# Designing an antibody against a Fusobacterium FecR domain protein

An isoleucine sits on a strand lined with aspartates, a greasy side chain in acidic surroundings. It is the most distinctive residue of this site on the FecR C-terminal domain-containing protein from Fusobacterium. The binder is an antibody Fv. Every structure and outcome here is computed rather than measured, so read each effect on binding as a prediction.

Target sequence: MKRFTLTIFLILNTLIFSSALNRDIDIIDMPLHEVLAVLSKETGKNLICSKEAKDIVIDTYFNKGEDVNSVLQFLAETYDLSLKKENNTTIFIK

Starting design: VH: QVQLVQSGAEVKKPGASVKVSCKASGYTFTDYNMNWVRQAPGQGLEWIGVIAPADGRTWLDQKFKDRVTITVDKSTSTAYMELSSLRSEDTAVYYCARRTDTTTALLYWGQGTLVTVSS VL: EIVLTQSPATLSLSPGERATLSCRASESASFYGDPEMNWFQQKPGQPPKLLIHANSILASGVPSRFSGSGSGTDFTLTISSLEPEDFAVYFCQQKDFYQRTFGGGTKVEIK

In silico complex, binder last:
Amino acid sequence: MKRFTLTIFLILNTLIFSSALNRDIDIIDMPLHEVLAVLSKETGKNLICSKEAKDIVIDTYFNKGEDVNSVLQFLAETYDLSLKKENNTTIFIK
Amino acid sequence: QVQLVQSGAEVKKPGASVKVSCKASGYTFTDYNMNWVRQAPGQGLEWIGVIAPADGRTWLDQKFKDRVTITVDKSTSTAYMELSSLRSEDTAVYYCARRTDTTTALLYWGQGTLVTVSS
Amino acid sequence: EIVLTQSPATLSLSPGERATLSCRASESASFYGDPEMNWFQQKPGQPPKLLIHANSILASGVPSRFSGSGSGTDFTLTISSLEPEDFAVYFCQQKDFYQRTFGGGTKVEIK
């Protein structure tokens, strides 16, 4: 790869490398607030939800190495939720 | 509407295995997970495990992990629970159960299957 | 592992009286909010019947004389005025991640 391409790859690699799941996460019949507790533990992010969203039942699976931001976006899209992000906090809003 | 119909009572000897079936109707079988719960005579309820019918993923109580296998047959909308190495303390009524549409609470229950383990 | 302790083991009352059933968890199941306590009624030879889910939400078709309350480790099922059909065994149940744990039950019997 050429040098100017390497600079772009360094930035992208740094972002990707810092935000991947460290293990498989298996979710069967869990309310959203418990799922977010599990993901908070795994990622070090503060993940919370609105009162109206807390009891939405989640059934899904995430593989080790998946991008954390992609995981959060998948949950939001799949369960018809909005995300509000501030610093290390992400709020799932119904 | 939602109905869970279980197989009939069984009498087994210690060391044998039993396989209980639970046929679901009135909903899309792969949309909801199936739980198994047992109740020894005159005693409380004990959760055994759960299966996701869409892909066969299971979670089992550690107490049963080495002796229970939970499976499904999607073509017949039927869940199965097999308990091996039976002991007298496994004598119980075994239930399948499904959650509500909106919460994790177990709303729909099969009629129960009595499994008696005696020498 | 969460242990649910129900008290009293037996509650002897007459129709029309108020019943108060207690369920105590050995530790809180919730990481970020309200724990999810469920309550079941069971009569001899029948499967459990869901009464209350999510601490206080009545299941469909359950009369309004039933109510659930509590938080943290202390939860209560109340029957405001006992009807003849309410004499049964009652179980509390809590889900912590995948695990479902049931209490030992409270028998409500006619005095």

H: and L: mark heavy- and light-chain residues, numbered sequentially along each chain rather than by an antibody convention. Residues without a prefix belong to the target. The isoleucine is I28, and the site takes in its strand (I25 to P31), a second strand (V57 to Y61) and a helix (H33 to K41). Each round mutates the best design so far and is compared with it.

1. Problem: What does H:A52K + H:T104V + L:E36D do, in CDR-H2, CDR-H3 and CDR-L1 respectively? Solution: Predicted binding is improved, and all three are carried forward. H:A52 had no stable contact, whereas the lysine forms a salt bridge with D26, hydrogen-bonds to the I27 backbone and lies against I28. H:V104 extends the threonine's contact with V57 to D29, M30 and P31. L:D36 gains a backbone hydrogen bond with E34, though it remains near the like-charged D55. The pose also shifts, so no single mutation can take the credit.

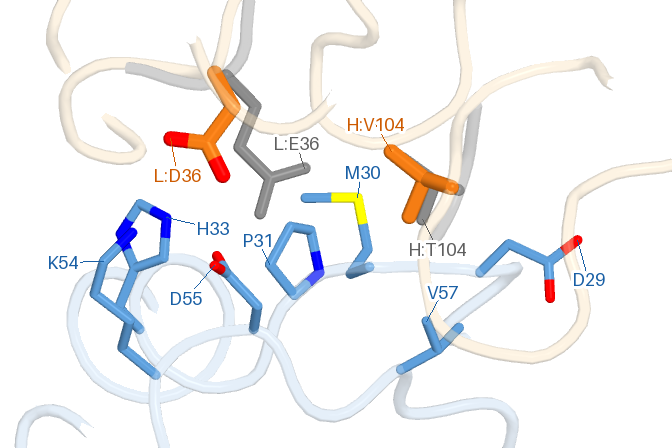
H:T104V and L:E36D near D29, M30, P31, H33, D55 and V57, with the old binder laid onto the new pose; old side chains are gray, new ones orange and target residues blue. The close-ups each come from a single predicted structure, whose polar contacts are dashed; the discussion ignores those that don't recur across predictions.

2. Problem: How does H:T58I + H:V104T + L:D34S fare? Solution: Predicted binding is essentially unchanged, and the best design so far stays. Threonine at H:104 keeps P31 and V57 but lets go of D29 and M30. H:58, in CDR-H2, has no stable contact either way, and L:34, in CDR-L1, loses only a faint touch on H33 and E34. Valine's wider reach may not be essential, unless the other mutations compensate.

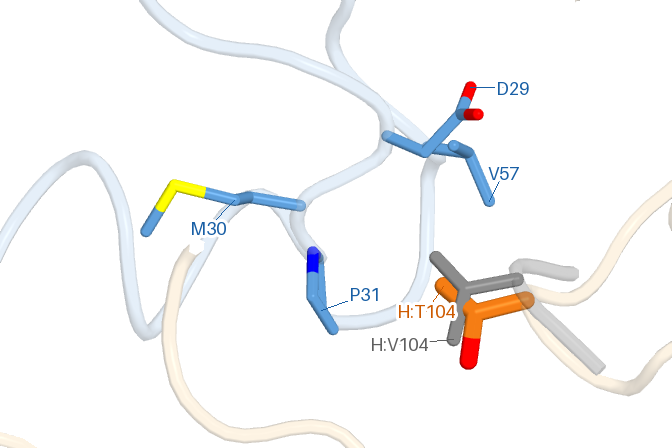
H:V104T beside D29, M30, P31 and V57.

3. Problem: What happens when H:W59D + L:Y98R puts charges in place of aromatics in CDR-H2 and CDR-L3? Solution: The pair is expected to hurt and is dropped. H:W59 hydrogen-bonded to D26 and covered both D26 and I28, while the aspartate only grazes I28. L:R98 gives up the tyrosine's contact with I28 and sits near the positive R23. Lost packing and like-charge repulsion are both plausible causes.

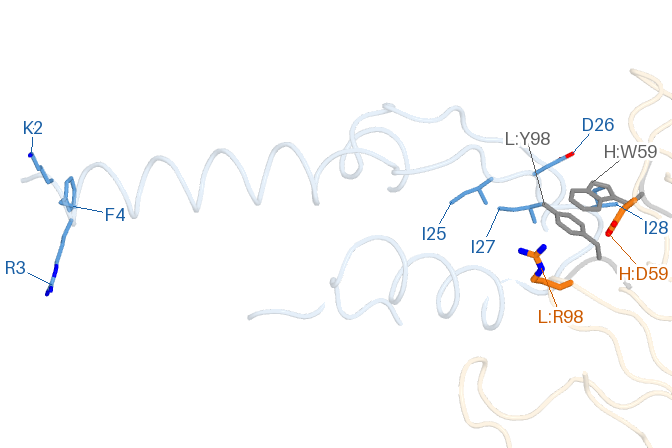
H:W59D and L:Y98R with I25, D26, I27 and I28.

4. Problem: What comes of L:F31L + L:F97L, smaller hydrophobic residues in CDR-L1 and CDR-L3? Solution: The predicted effect is positive, and both leucines stay. L:L97 loses the phenylalanine's contact with I25 but keeps M30 and V38, and its backbone now hydrogen-bonds to that of I28. L:L31 only brushes V38 and K41, where the ring rested on K41. Less bulk may let CDR-L3 settle closer to the strand.

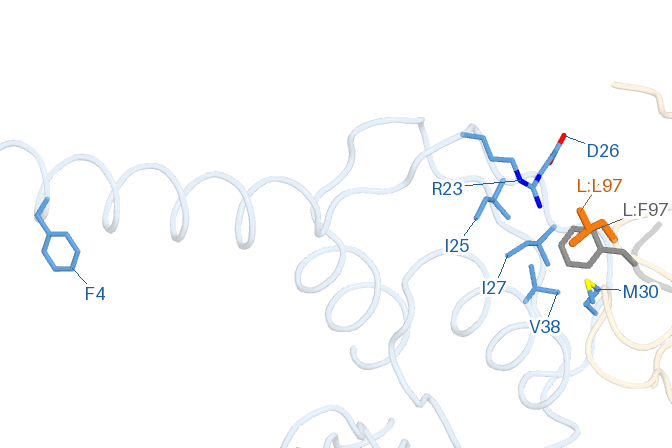
L:F97L among I25, D26, I27, M30 and V38.

5. Problem: How does the design respond to H:N33L + L:P35H, in CDR-H1 and CDR-L1? Solution: Predicted binding is sharply reduced, and the pair is discarded. No reliable pose emerges. H:N33 had hydrogen-bonded to D29 and D59, which a leucine side chain cannot do. L:P35 made only slight contact with E34, but replacing a proline could also reshape its loop.

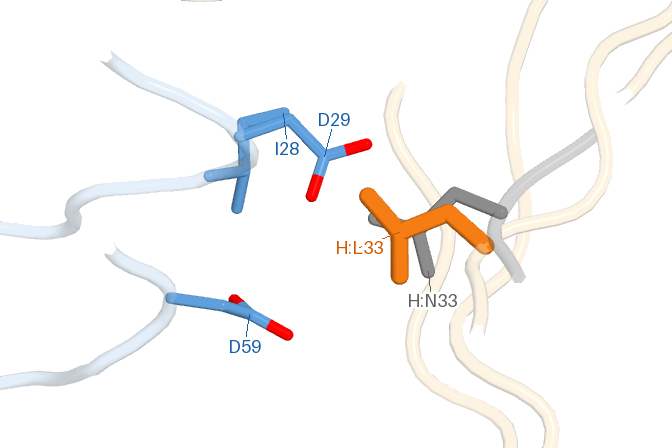
H:N33L next to I28, D29 and D59.

6. Problem: What is the effect of H:K52Q + L:D36E? Solution: It is predicted to impair binding severely and is not kept. In the best design so far, H:K52 forms its salt bridge with D59; neutral glutamine merely skims I28 and D59. L:E36 preserves the aspartate's hydrogen bonds with H33 and E34, along with its closeness to the acidic E34 and D55. The lost positive charge is therefore the likelier cause, though it is not tested alone.

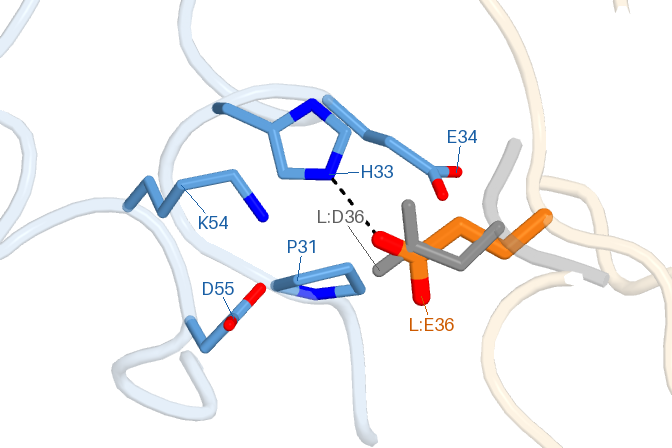
L:D36E near P31, H33, E34, K54 and D55.

7. Problem: Where does H:K52L + L:D36S + L:L97F lead? Solution: The predicted effect is strongly negative, and none of the three is adopted. The model cannot place the antibody with confidence, so the new contacts are unknown. Leucine cannot replace the H:K52 salt bridge to D59, which fits round 6. However, the mutations also alter the hydrogen-bonding partner of H33 and return bulk beside M30 and V38.

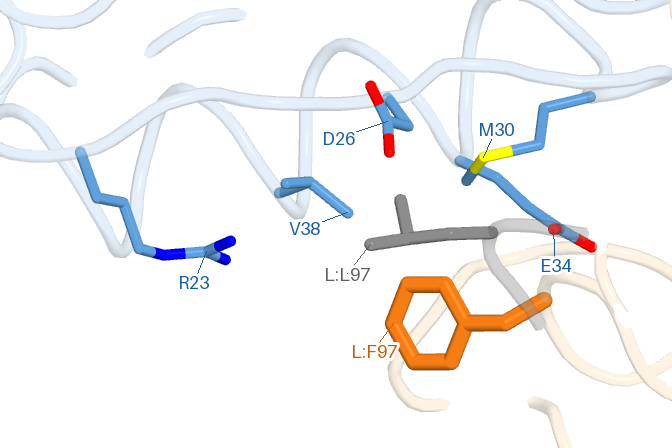
L:L97F with R23, D26, M30, E34 and V38.

8. Problem: What if one side chain shrinks and another grows, with H:V104A + L:L97F? Solution: Predicted binding is reduced, so valine and leucine remain. H:A104 reaches only D29, giving up M30, P31 and V57. L:F97 holds M30 but loses V38 and the backbone hydrogen bond with I28. Both changes thin out the interface, and either could be responsible.

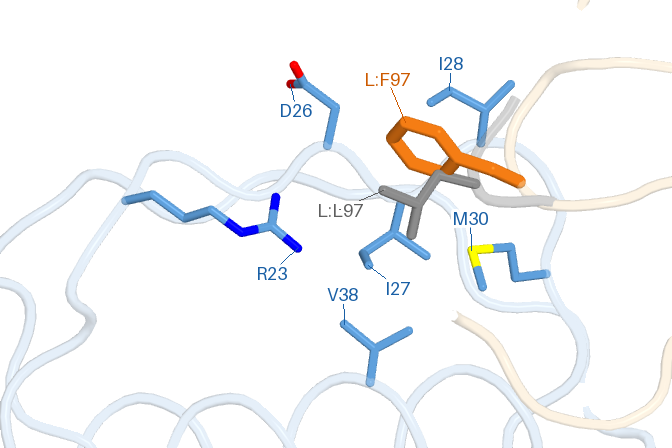
L:L97F amid D26, I27, I28, M30 and V38.

9. Problem: How does L:Y32K + L:R100L, in CDR-L1 and CDR-L3, turn out? Solution: It is expected to help, and both mutations join the best design so far. L:32 trades glancing contacts with M30, E34 and V38 for one with A37, while L:100 has no stable contact before or after. Nearby, L:A29 gains a backbone hydrogen bond with K41 and L:L31 settles against V38, but L:K95 lets go of D29 and L:L97 loses its bond to I28. These mixed changes do not clearly explain the gain.

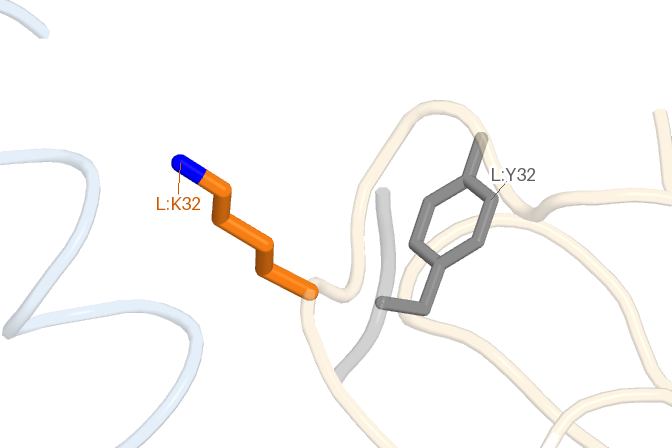
L:Y32K, with the old binder laid onto the new pose and no target residue close enough to draw.

10. Problem: What follows from the light-chain trio L:S30A + L:D96L + L:Y98S? Solution: Predicted binding falls steeply, and the trio is set aside. L:Y98 had been hydrogen-bonding to R23; the serine lies against I28 instead. L:30 loses a light touch on V38, and L:96 just grazes M30 either way. Losing the tyrosine may matter, but the contacts hardly account for so large a drop.

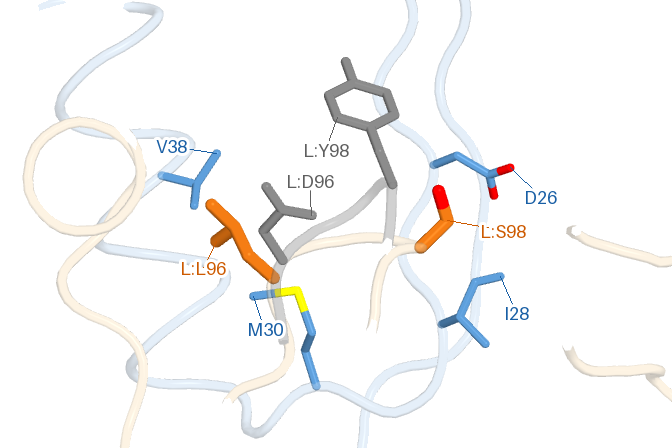
L:Y98S and L:D96L near D26, I28, M30 and V38, with the old binder laid onto the new pose.

11. Problem: What does H:R99H + L:P35R do in CDR-H3 and CDR-L1? Solution: It is expected to hurt badly and goes no further. H:R99 formed a salt bridge with D29 and leaned on V57. Histidine, shorter and mostly neutral, still touches D29 but loses both the bridge and V57. L:R35 is as marginal to E34 as the proline was. The missing salt bridge is the natural suspect, although the proline may matter for loop shape.

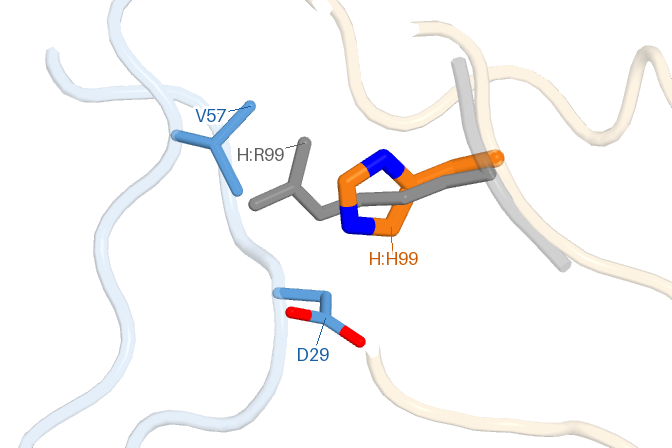
H:R99H beside D29 and V57.

12. Problem: How do the CDR-H2 neighbors H:T58I + H:W59H fare together? Solution: They are predicted to improve binding, and both are carried forward. H:H59 keeps the tryptophan's packing against D26 and I28 and adds hydrogen bonds to the D26 side chain and backbone. H:I58 only brushes I28, while H:R57 gains a hydrogen bond to the I27 backbone. A compact polar ring seems to suit this spot. Since H:T58I was part of a neutral set in round 2, histidine is the likelier contributor.

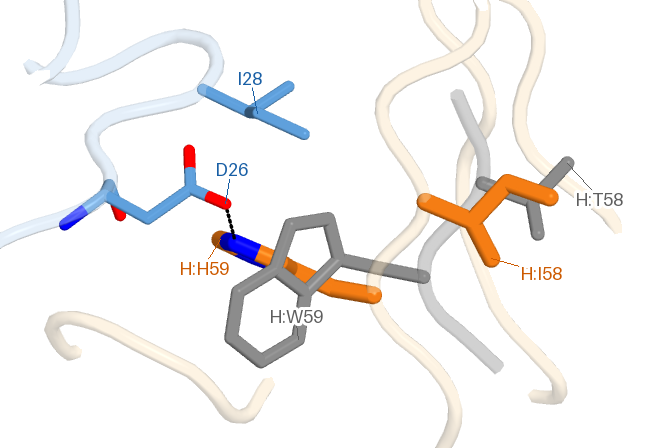
H:W59H and H:T58I with D26 and I28.

13. Problem: What happens with the aromatic substitutions H:R57Y + L:Y98W? Solution: The predicted effect is negative, and neither is kept. H:R57 spanned both strands, with salt bridges to D26 and D59, hydrogen bonds to the I27 and T60 backbones, and packing against D26, I28 and Y61. Tyrosine engages only D26. L:W98 adds contact with I28 but loses the hydrogen bond L:Y98 now makes to the D26 backbone. The rings appear to be poor substitutes for these polar links.

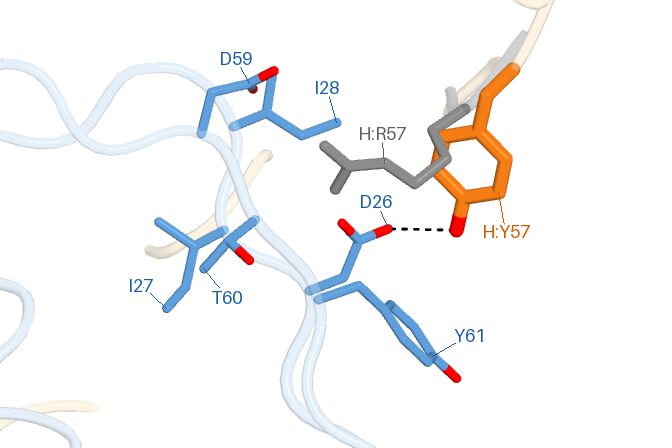
H:R57Y with D26, I27, I28, D59, T60 and Y61.

14. Problem: What is the result of L:L31I + L:D36K in CDR-L1? Solution: Predicted binding is greatly reduced, and the pair is rejected. Lysine might seem a good match for the nearby E34 and D55, yet it forms no salt bridge. It just rests against H33, losing the aspartate's hydrogen bonds with H33 and E34. L:I31 loses the leucine's contacts with E34, A37 and V38, and L:K32 slips from A37 and S40. The loop's fit to the helix seems to matter more than simple charge matching.

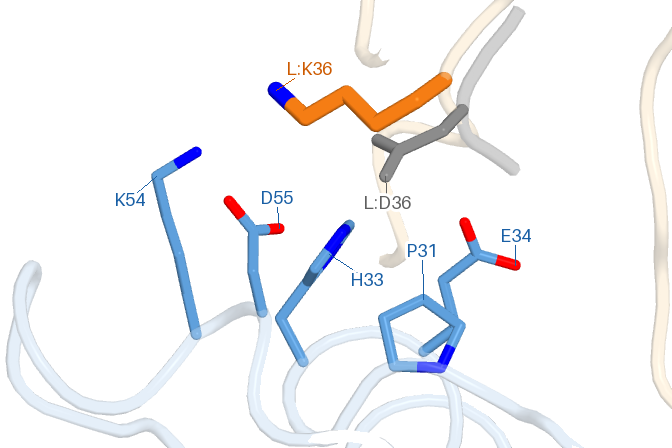
L:D36K near P31, H33, E34, K54 and D55.

15. Problem: What comes of H:R99Y + L:K95M, which removes a positive charge from each CDR3? Solution: The pair is predicted to impair binding heavily and is left behind. The complex has no trustworthy pose. Tyrosine cannot reproduce the H:R99 salt bridge with D29, echoing round 11, and methionine lacks the amino group available to L:K95, which hydrogen-bonded to the I28 backbone.

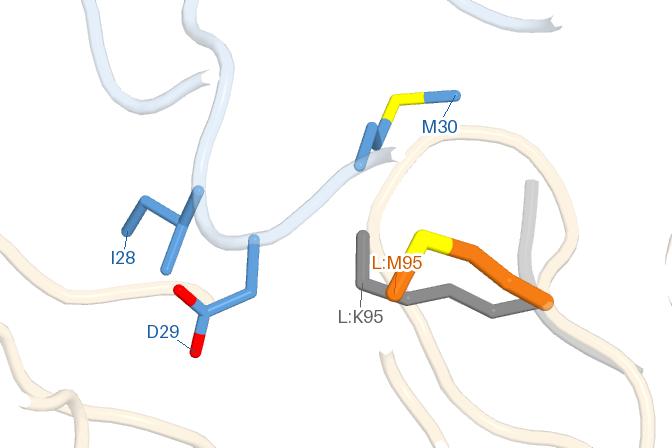
L:K95M by I28, D29 and M30, with the variant laid onto the earlier design's pose.

16. Problem: How does restoring two starting residues, H:H59W + L:K32Y, play out? Solution: Predicted binding is reduced, so histidine and lysine stay. H:W59 still hydrogen-bonds to D26 and covers I28, but the bond to the D26 backbone disappears. L:K32 had come to lie along S40 and K41, with a backbone hydrogen bond to A37; tyrosine contacts only V38. This agrees with rounds 9 and 12 without separating the two positions.

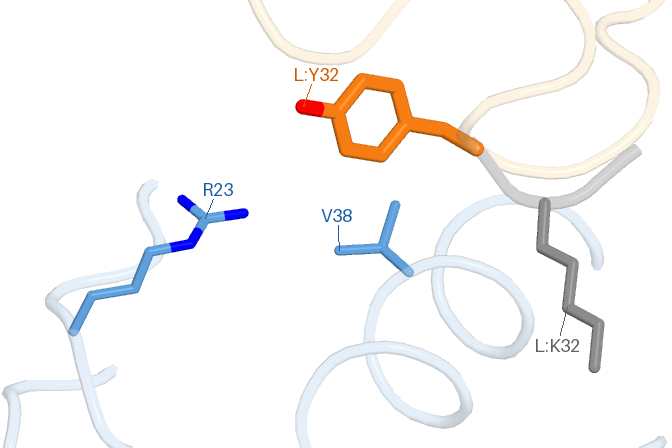
L:K32Y with R23 and V38, the old binder laid onto the new pose.

17. Problem: What does H:N33D + H:R57I do? Solution: The predicted effect is strongly negative, and the mutations are dropped. No dependable pose is found. Aspartate would put a negative charge where H:N33 hydrogen-bonded to the acidic D29 and D59, and isoleucine cannot make the H:R57 salt bridges to D26 and D59. Both probably work against this acidic surface.

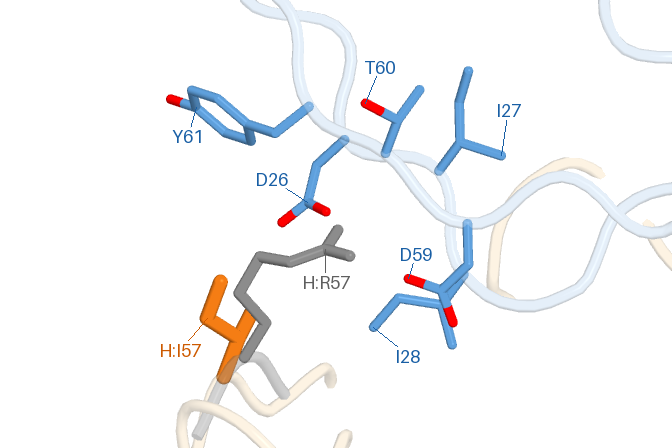
H:R57I with D26, I27, I28, D59, T60 and Y61, the variant laid onto the earlier design's pose.

The best design overall comes from round 12. It carries H:A52K + H:T58I + H:W59H + H:T104V + L:F31L + L:Y32K + L:E36D + L:F97L + L:R100L. Its predicted binding is much improved over the start, and its interface is modeled with confidence.

Final design: VH: QVQLVQSGAEVKKPGASVKVSCKASGYTFTDYNMNWVRQAPGQGLEWIGVIKPADGRIHLDQKFKDRVTITVDKSTSTAYMELSSLRSEDTAVYYCARRTDTTVALLYWGQGTLVTVSS VL: EIVLTQSPATLSLSPGERATLSCRASESASLKGDPDMNWFQQKPGQPPKLLIHANSILASGVPSRFSGSGSGTDFTLTISSLEPEDFAVYFCQQKDLYQLTFGGGTKVEIK

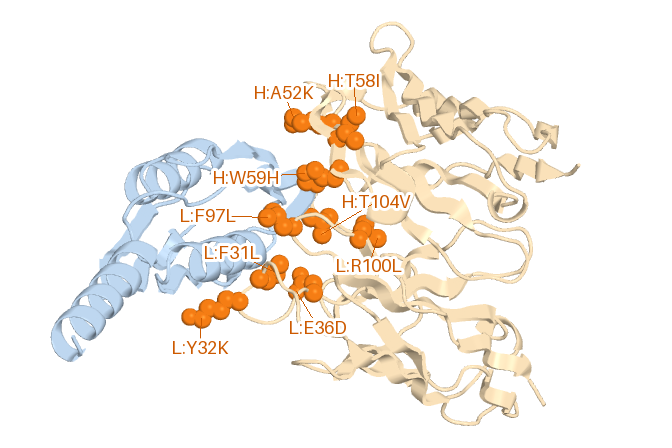
The whole final complex, with the target pale blue, the binder pale orange and side chains that differ from the start as orange spheres.

So what does this target want? Because the mutations came in groups, preferences at single positions are inferences. Above all, the predictions favor positive charges and hydrogen-bond donors facing the aspartates around I28: H:R57 for D26 and D59, H:K52 for D59, H:R99 for D29, and a neutral H:N33 between D29 and D59. Along the same strand they favor H:H59 and L:Y98 at the D26 backbone, and L:K95 at the I28 backbone.

For packing, they favor modest side chains: H:V50 against I28, valine or perhaps threonine at H:104 over P31 and V57, and L:L97 beside I25 and I27. On the helix, they favor L:L31 against E34, A37 and V38, L:K32 along S40 and K41, and L:D36 hydrogen-bonded to H33.

The predictions argue against stripping the positive charges that face the aspartates, placing acids at H:33 or H:59, and returning large rings to H:59, L:32 or L:97. They also give no support to flipping the charge at L:36 simply because acidic residues lie nearby.